# Reading a Prolyl Isomerase Surface, Question by Question

What does this site ask of a binder? The target is a bacterial peptidyl-prolyl cis-trans isomerase, a member of an enzyme family that flips the peptide bond before proline. The site pairs a greasy, aromatic surface (Tyr37, Phe59, Trp68, Tyr91, Phe107) with positive charge at Arg63, Arg94 and Lys34. A binder must bury oily side chains while also answering those charges.

Target sequence: MAAAPTTEKLPSGVIVEHVTQGTGAQPAADDVVKVNYRGTLPNGTEFDSSAKHGGPATFPLNRVIPCWTQGVQKMKVGGKAKLTCPAATAYGERGVGPIPPNTDLTFEVELVGIVK

The binder is an antibody Fv with two chains, VH and VL, each numbered sequentially from its first residue.

Starting design, VH and VL: VH: EVKLHQSGAELVNPGASVKISCKAPGYFPDLGDIEWVKQRPGHGLEWIGEIIIYNGETNYNEKFKDKATFTADTSSNTAYMQLSSLTSDDSAVYYCAKNGFFYWGQGTTVTVSS VL: DIELTQSPSSMYASLGERVTITCKASQDVSNKVNWFQQKPGKSPKTLIYHTKILLDGVPSRFSGSGSGQDYSLIISSLEFEDMGIYYCLQYYSTPPTFGGGTKLELK

Folding the sequences together gives this model.
């Protein structure tokens, strides 16, 4: 039997469920990360994925929604996690495009690397 | 590779206005920041300001606050910059950029006829 | 506004040479410096973020260093494709500002 995933709840309400623990480096807020991801609405509908953009995506970790800034810092390279993002840590009362106002989001994230 | 697509070149009369578009891919973990930059020969690169597409918040370089106006259309993930009261000093290549200048548009040449 | 002074404003260098381009800020910018390459008729291409982070697809011969007010872009062994104009940017304070550029030409 595989060990149960480790789950962390952050003070902001972000939940980090580690599906696969990484063994590599852990990013800081001012790092640039390379990730695979899939974002879903509460009803399970996908609103975005790195695959739609042709493969792993690269982000400065201080230029993403607070859910990611906080949650991806809990991961290590090679890891996979499920991030549960309260609306306040995502797109808030305004929403954007396919994301309605006041909507909590789920992201499946694989931390592929930290750009050196 | 992230590509930002800008509207085409503009030839305009002095005193007119022009509106430049910048369409960005929708990466929903990002903040939707779009930076605007001016480049003239011999004057280098100047930051005009930024807009956050997703909430419409703007921040202007004081030098450009009476020249440029930013808007956005969240449904098409497109930012716009309007330049008003054009003079020959506004003739330049204008760029948009994303994620703190990680990705750049191809540039839009504005030529103000004299 | 924070001024960035690049040195040199232009230079000639030979293939295989080590090239160093400097960027001096008018105040401490806490490593919030980026470097860009621009080839004629093209948009800028980001090489380095946050002083030393090399972006995907940028050759490993490029590196960055610095702290406080003093920052450098280094090309360890110049290649023909490296010709162009190089700019630094600070994003420590608003407005972000660019250096005046360094034109790198083949000797």
């Amino acid at each position: 039997m595989a060990a149960a995933p480790t789950t962390e709840k952050l003070p902001s309400g972000v939940i980090v469920e580690h599906v696969t623990q990484g063994t590599g480096a852990q990013p800081a807020a001012d790092d640039v990360v390379k990730v695979n991801y899939r974002g879903t609405l509460p009803n399970g509908t996908e609103f975005d994925s790195s695959a739609k953009h042709g493969g792993p995506a690269t982000f400065p970790l201080n230029r993403v929604i607070p859910c990611w800034t906080q949650g991806v810092q809990k991961m290590k390279v090679g890891g996979k996690a499920k991030l549960t993002c309260p609306a306040a840590t995502a797109y808030g009362e305004r929403g954007v495009g396919p994301i309605p106002p006041n909507t909590d989001l789920t992201f499946e994230v694989e931390l592929v690397g930290i750009v050196k | 590779e992230v590509k930002l697509h800008q509207s085409g070149a503009e030839l305009v009369n002095p005193g007119a206005s022009v509106k430049i578009s910048c369409k960005a891919p929708g990466y929903f973990p990002d903040l939707g920041d779009i930076e605007w930059v001016k480049q003239r020969p011999g004057h280098g690169l100047e930051w005009i300001g930024e807009i956050i597409i997703y909430n419409g918040e703007t921040n202007y370089n004081e030098k450009f606050k009476d020249k440029a106006t930013f808007t956005a259309d969240t449904s098409s993930n497109t930012a716009y910059m309007q330049l008003s009261s054009l003079t020959s000093d506004d003739s330049a290549v204008y760029y948009c950029a994303k994620n703190g200048f990680f990705y750049w548009g191809q540039g839009t040449t504005v030529t103000v006829s004299s | 506004d924070i001024e960035l002074t690049q040195s040199p404003s232009s230079m000639y260098a030979s293939l295989g040479e080590r090239v160093t381009i400097t960027c001096k800020a008018s105040q401490d910018v806490s490593n919030k410096v980026n470097w860009f390459q621009q080839k004629p008729g093209k948009s800028p291409k980001t090489l380095i973020y946050h002083t030393k982070i090399l972006l995907d697809g940028v050759p490993s011969r490029f590196s960055g260093s610095g702290s406080g007010q003093d920052y450098s872009l280094i090309i360890s062994s110049l290649e023909f494709e490296d010709m162009g104009i190089y700019y630094c940017l600070q994003y420590y304070s608003t407005p972000p500002t660019f250096g005046g550029g360094t034109k790198l030409e083949l000797k």

How does the starting design sit there? In the model, VH Tyr27, Phe28 and Pro29 cover the greasy surface, VH Asp33 and Glu35 form salt bridges with target Arg63, and VH Tyr54 reaches Tyr91, Val96 and Arg94. VH Asn99 and Phe102 meet Pro60, as does VL Tyr49, while VL Asp56 pairs with Lys34. All structures and outcomes here are computed, not measured, so experiments could tell a different story. Each variant is compared with the parent, the best design so far.

## The first VH loop and its neighbours

What does VH P29Y + L31D + N55D with VL L54I do to the strength of the complex?

Prediction: Nothing notable, so the parent stays. Tyr29 keeps target Tyr37, Phe59 and Trp68, gives up Phe107, and adds Ala57 and Val64. Asp31 gains a salt bridge with Arg63 but loses Ile65. Asp55 now lies against Arg94, and VL Ile54 remains at the margin, near Val115 and Lys116. Gains and losses may offset each other, though the mutations cannot be judged separately.

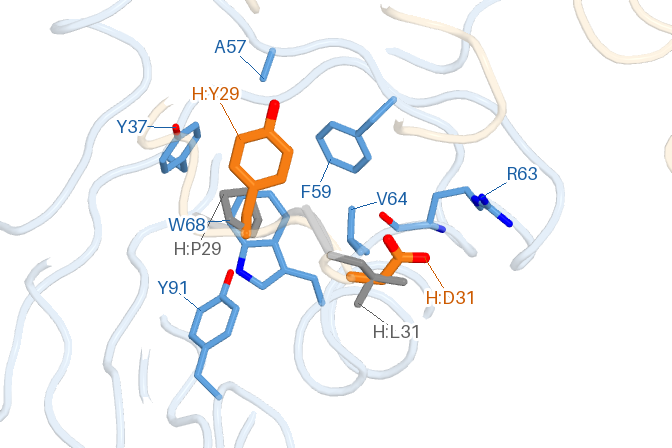
VH P29Y and L31D near target Tyr37, Ala57, Phe59, Arg63, Val64, Trp68 and Tyr91, with the old side chains gray, the new ones orange and the target's residues blue. Only one of the repeated predictions is pictured each time, with dashes for its possible hydrogen bonds; the description keeps to bonds found in a majority of the models.

In what direction, if any, would VH G26L + P29L + N99D + Y103H move binding to the target?

Prediction: Downward, by a large margin; the parent is kept. It had Pro29 among Tyr37, Phe59, Trp68 and Phe107, and Asn99 against Pro60, with Gly26 and Tyr103 only grazing the target. For the variant, the model finds no placement it can trust, so there are no new contacts to explain the drop or to single out one mutation.

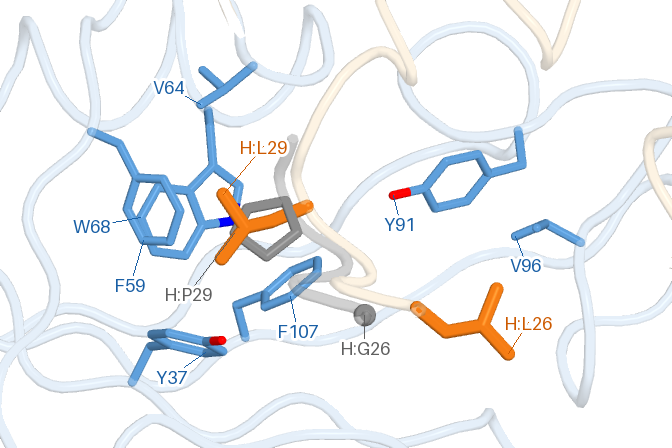
VH P29L and G26L near target Tyr37, Phe59, Val64, Trp68, Tyr91, Val96 and Phe107.

Which direction does binding move with VH Y27H + L31F + D33E + E35R?

Prediction: Downward, and the parent remains. His27 still touches target His53 and Phe59, and Glu33 still pairs with Arg63. Phe31 keeps Val64 and Ile65 but loses Arg63, including a backbone hydrogen bond. Arg35 replaces a salt bridge with a positive charge close to Arg63. That repulsion is a likely contributor, but the combination does not isolate it.

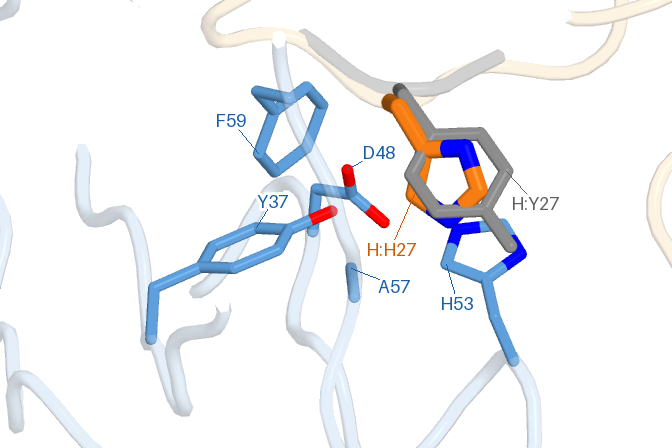
VH Y27H near target Tyr37, Asp48, His53, Ala57 and Phe59.

How is binding affected by VH L31E?

Prediction: Negatively; the parent holds its place. Leu31 packs against target Arg63, Val64 and Ile65. Glu31 keeps the backbone hydrogen bond with Arg63 and some contact there, but loses both greasy neighbours and shows no salt bridge. Nearby, VH Phe28 and Asp30 lose backbone hydrogen bonds to Asp48 and Tyr91. The likely cost is greasy contact given up without a charge pair in return.

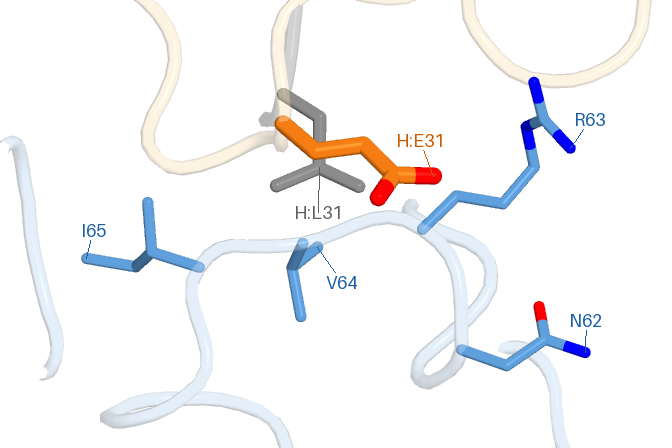
VH L31E near target Asn62, Arg63, Val64 and Ile65.

## The second VH loop and the outer contacts

If VH Y54L were made, would you call the result a stronger or weaker binder?

Prediction: Weaker, leaving the parent in place. Leu54 still covers target Tyr91 and Val96, but the backbone hydrogen bond to Arg94 disappears. Leucine is greasy yet not aromatic, so it probably makes a poorer partner for Tyr91 than tyrosine does.

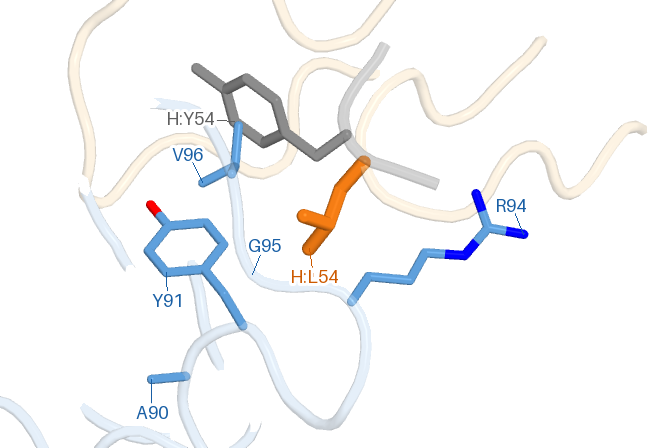
VH Y54L near target Ala90, Tyr91, Arg94, Gly95 and Val96.

Is the variant with VH G26D + F28W and VL Y49V + L54E predicted to strengthen or weaken binding to the target?

Prediction: Neither; it comes out level, and the parent stays. Trp28 keeps every packing partner of Phe28 (Phe47, Asp48, Tyr91, Val96, Pro98 and Ile99) while exchanging a backbone hydrogen bond to Tyr91 for one to Tyr37. Asp26 gains one to His53. VL Val49 loses Pro60 and only grazes Val32, and VL Glu54 sits loosely near Val115 and Lys116. Preserved aromatic packing at 28 may help offset the loss at VL 49.

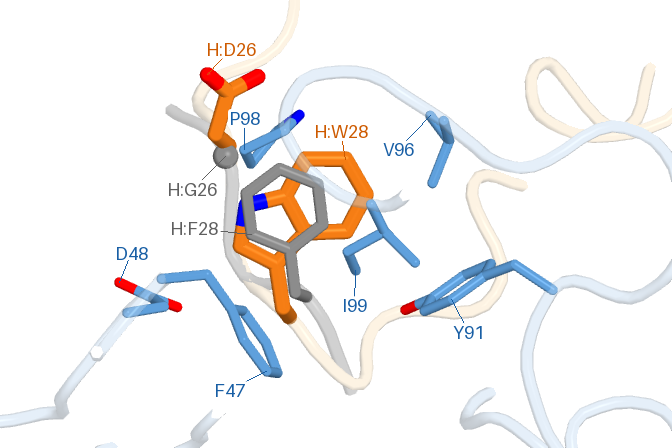
VH F28W and G26D near target Phe47, Asp48, Tyr91, Val96, Pro98 and Ile99.

## The third VH loop at Val32 and Pro60

What does VH F102N do to the strength of the complex?

Prediction: Weakens it, so the parent is unchanged. Phe102 packs against target Val32 and Pro60; Asn102 loses Val32 and only brushes Pro60. A small polar side chain is probably a poor match for two greasy neighbours.

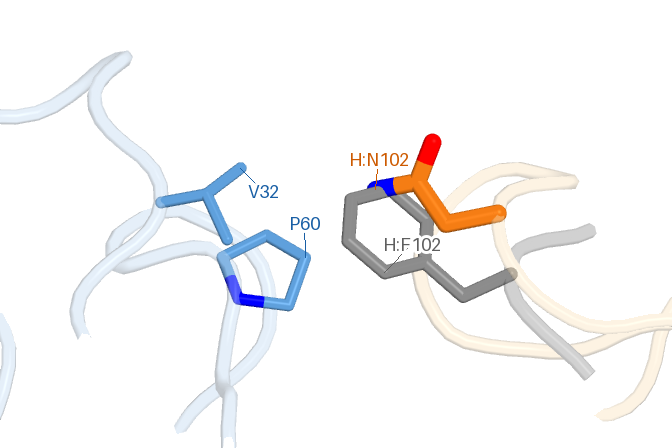
VH F102N near target Val32 and Pro60.

In what direction, if any, would VH F102M move binding to the target?

Prediction: Upward, and this variant becomes the new parent. Met102 packs against the same two target residues, Val32 and Pro60, so the contact pattern does not explain the gain. It does fit a preference for a greasy side chain here, and methionine's flexibility may help it settle.

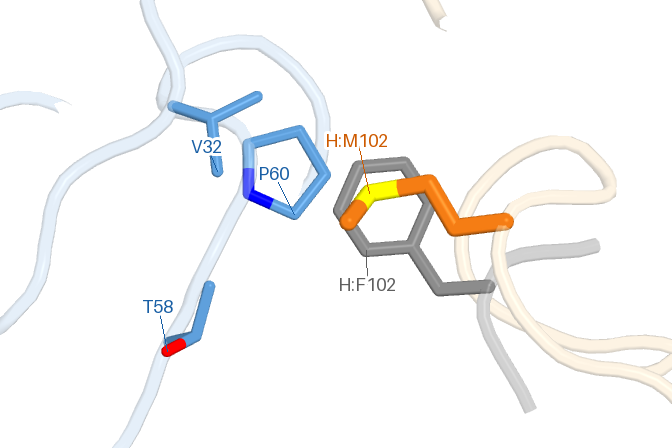
VH F102M near target Val32, Thr58 and Pro60.

## The first VH loop against the aromatic surface

Which direction does binding move with VH Y27I + P29A + D30L and VL L54Y?

Prediction: Downward; the parent, now carrying Met102, is kept. The whole pose shifts. Ile27 moves onto target Phe47, Asp48, Pro98 and Ile99, while Phe28 leaves Phe47 and Asp48 for Ala57 and Phe59. Ala29 has no steady contact, Leu30 turns to Val96, and VL Tyr54 loses a backbone hydrogen bond with Lys116. Alanine is probably too small to replace proline's packing, but the share of each mutation is unknown.

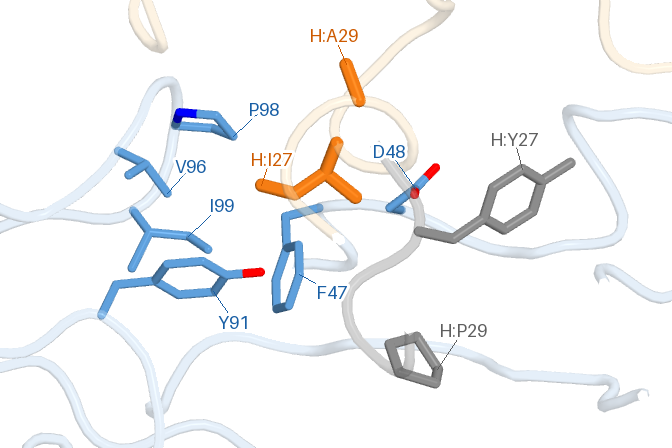
VH Y27I and P29A, with the old binder laid onto the new pose, near target Phe47, Asp48, Tyr91, Val96, Pro98 and Ile99.

How is binding affected by VH Y27K?

Prediction: Negatively, and strongly, so the parent stays. Tyr27 packs against target Tyr37, His53, Ala57 and Phe59; Lys27 keeps only His53 and Phe59. VL Leu54 also loses its backbone hydrogen bond with Lys116, although VH Pro29 gains one to Tyr91. A charged, non-aromatic side chain is likely a poor substitute on this aromatic surface.

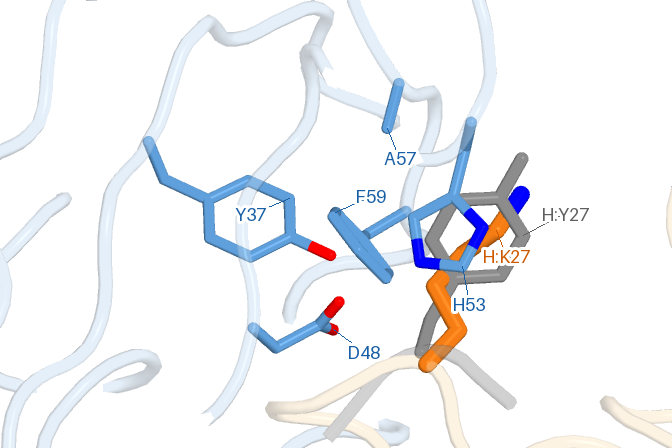
VH Y27K near target Tyr37, Asp48, His53, Ala57 and Phe59.

If VH L31P were made, would you call the result a stronger or weaker binder?

Prediction: Weaker; the parent is retained. Pro31 still packs against target Arg63 and Val64, but the backbone hydrogen bond with Arg63 is gone. Proline's ring limits backbone hydrogen bonding, which probably accounts for the loss.

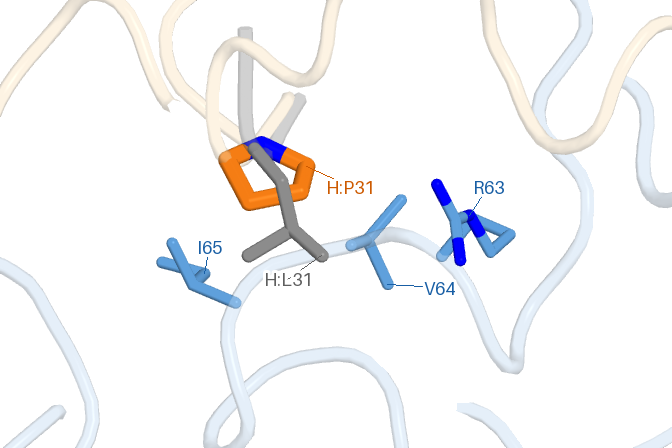
VH L31P near target Arg63, Val64 and Ile65.

Is the VH P29D variant predicted to strengthen or weaken binding to the target?

Prediction: To weaken it, by a wide margin, and the parent remains. Pro29 packs against target Tyr37, Phe59 and Trp68 and shares a backbone hydrogen bond with Ile65. With Asp29 the model offers no dependable placement, so the new contacts are unknown. A negative charge is plausibly unwelcome among those aromatic rings.

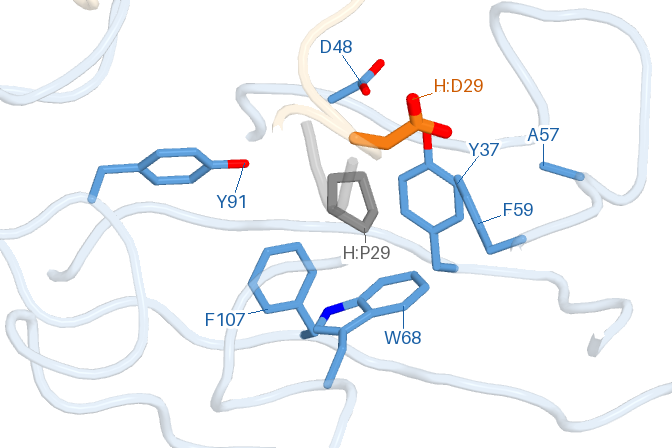
VH P29D near target Tyr37, Asp48, Ala57, Phe59, Trp68, Tyr91 and Phe107.

## Around Arg63 and the loop tips

What does VH L31E + N55D + N99F + G100A do to the strength of the complex?

Prediction: Strengthens it greatly, and all four mutations carry forward in a new parent. Glu31 now forms a salt bridge with target Arg63 while keeping its backbone hydrogen bond and contact with Val64. Phe99 reaches Phe59 and Arg63 as well as Pro60. Asp55 stays against Arg94, as Asn55 was, and Ala100 merely nears Arg63. The salt bridge from VH Glu35 is lost. Added charge pairing and aromatic packing probably both matter, but no single mutation can claim the gain.

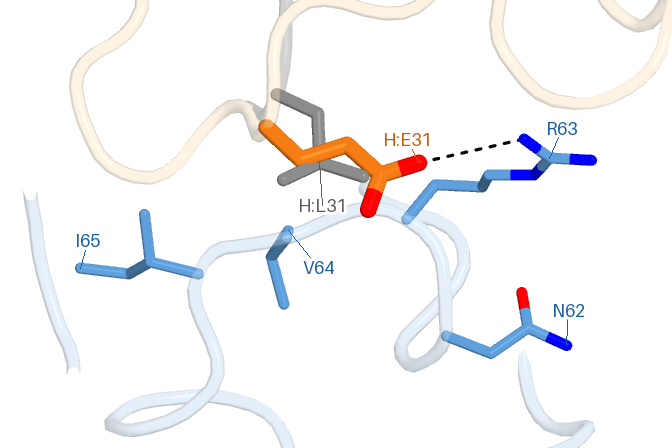
VH L31E near target Asn62, Arg63, Val64 and Ile65.

In what direction, if any, would VH D30N move binding to the target?

Prediction: Downward, by a large margin; the parent stands. Asn30 keeps the backbone hydrogen bond to target Tyr91, and the only listed loss is the contact between VH Glu31 and Val64. The mutation removes a negative charge, which may matter, but these contacts do not account for so large a drop.

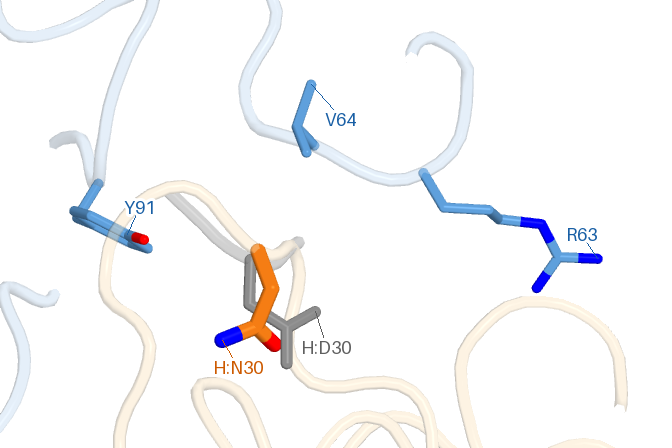
VH D30N near target Arg63, Val64 and Tyr91.

Which direction does binding move with VH F28D?

Prediction: Downward, again by a large margin, with the parent kept. Phe28 covers target Phe47, Asp48, Tyr91, Val96, Pro98 and Ile99. Asp28 gives up that broad packing for Phe59 and puts a negative charge near Asp48. An added backbone hydrogen bond to Tyr91 and a regained salt bridge between VH Glu35 and Arg63 do not make up for it. Lost greasy packing and like-charge repulsion are the likely reasons.

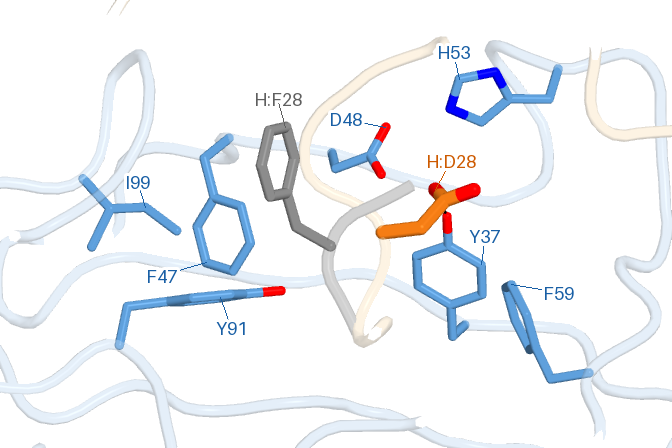
VH F28D near target Tyr37, Phe47, Asp48, His53, Phe59, Tyr91 and Ile99.

How is binding affected by VH D55H?

Prediction: It isn't, really, so the parent is unchanged. Asp55 lies against target Arg94; His55 packs against Tyr91 instead and makes a backbone hydrogen bond to Arg94. One modest set of contacts appears to replace another.

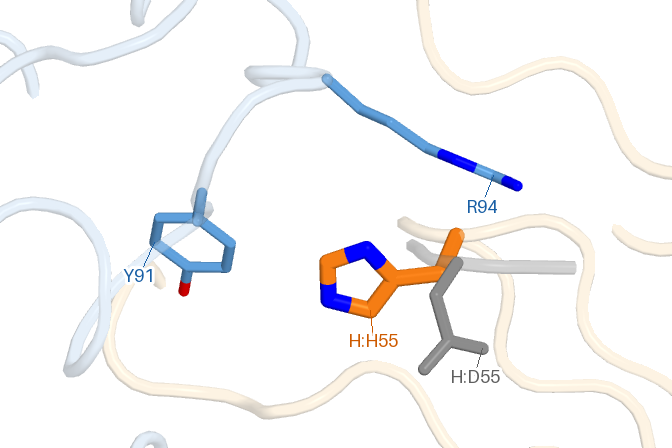
VH D55H near target Tyr91 and Arg94.

The best design overall is therefore the parent carrying VH L31E, N55D, N99F, G100A and F102M. It is predicted to bind far more strongly than the starting design, and its modelled interface is confident.

Final design, VH and VL: VH: EVKLHQSGAELVNPGASVKISCKAPGYFPDEGDIEWVKQRPGHGLEWIGEIIIYDGETNYNEKFKDKATFTADTSSNTAYMQLSSLTSDDSAVYYCAKFAFMYWGQGTTVTVSS VL: DIELTQSPSSMYASLGERVTITCKASQDVSNKVNWFQQKPGKSPKTLIYHTKILLDGVPSRFSGSGSGQDYSLIISSLEFEDMGIYYCLQYYSTPPTFGGGTKLELK

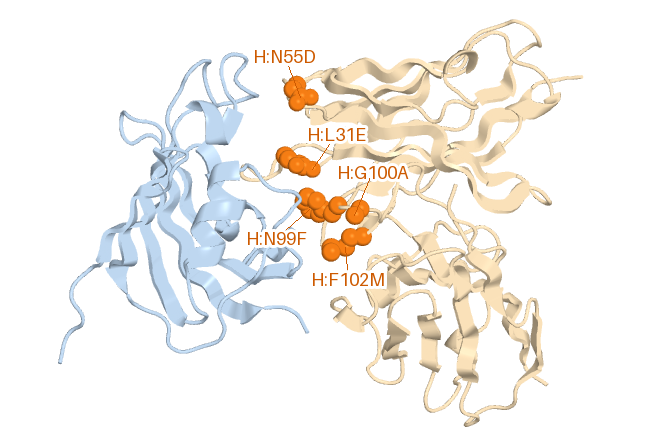
The whole final complex, with the target pale blue, the binder pale orange and the side chains that differ from the start shown as orange spheres.

## What this target wants from a binder

Which positions carry the interface? The predictions favor the first VH loop as its core. Position 28 wants a large aromatic: phenylalanine serves well, tryptophan is tolerated in a mixed variant, and aspartate is strongly disfavored. Position 27 favors tyrosine; lysine fails alone, while histidine and isoleucine appear only in weaker combinations. Position 29 favors proline. Tyrosine is tolerated in company, but aspartate is not tolerated even alone. Aspartate at 30 is worth keeping, though the reason is unclear.

What answers Arg63? Negative charge nearby, but context matters. Glutamate at VH 31 is predicted to hurt alone, yet it forms a salt bridge in the much stronger combination. Proline there is best avoided, and so, with less certainty, is positive charge at VH 35.

What suits the edges? VH 54 favors tyrosine over leucine, while VH 55 is forgiving. VH 102 needs a greasy side chain, with methionine favored over phenylalanine and asparagine disfavored. Phenylalanine at VH 99 looks promising but is untested alone. On VL, Ile53 and Asp56 meet Val32 and Lys34 in the final model, but neither was varied, so their importance remains open.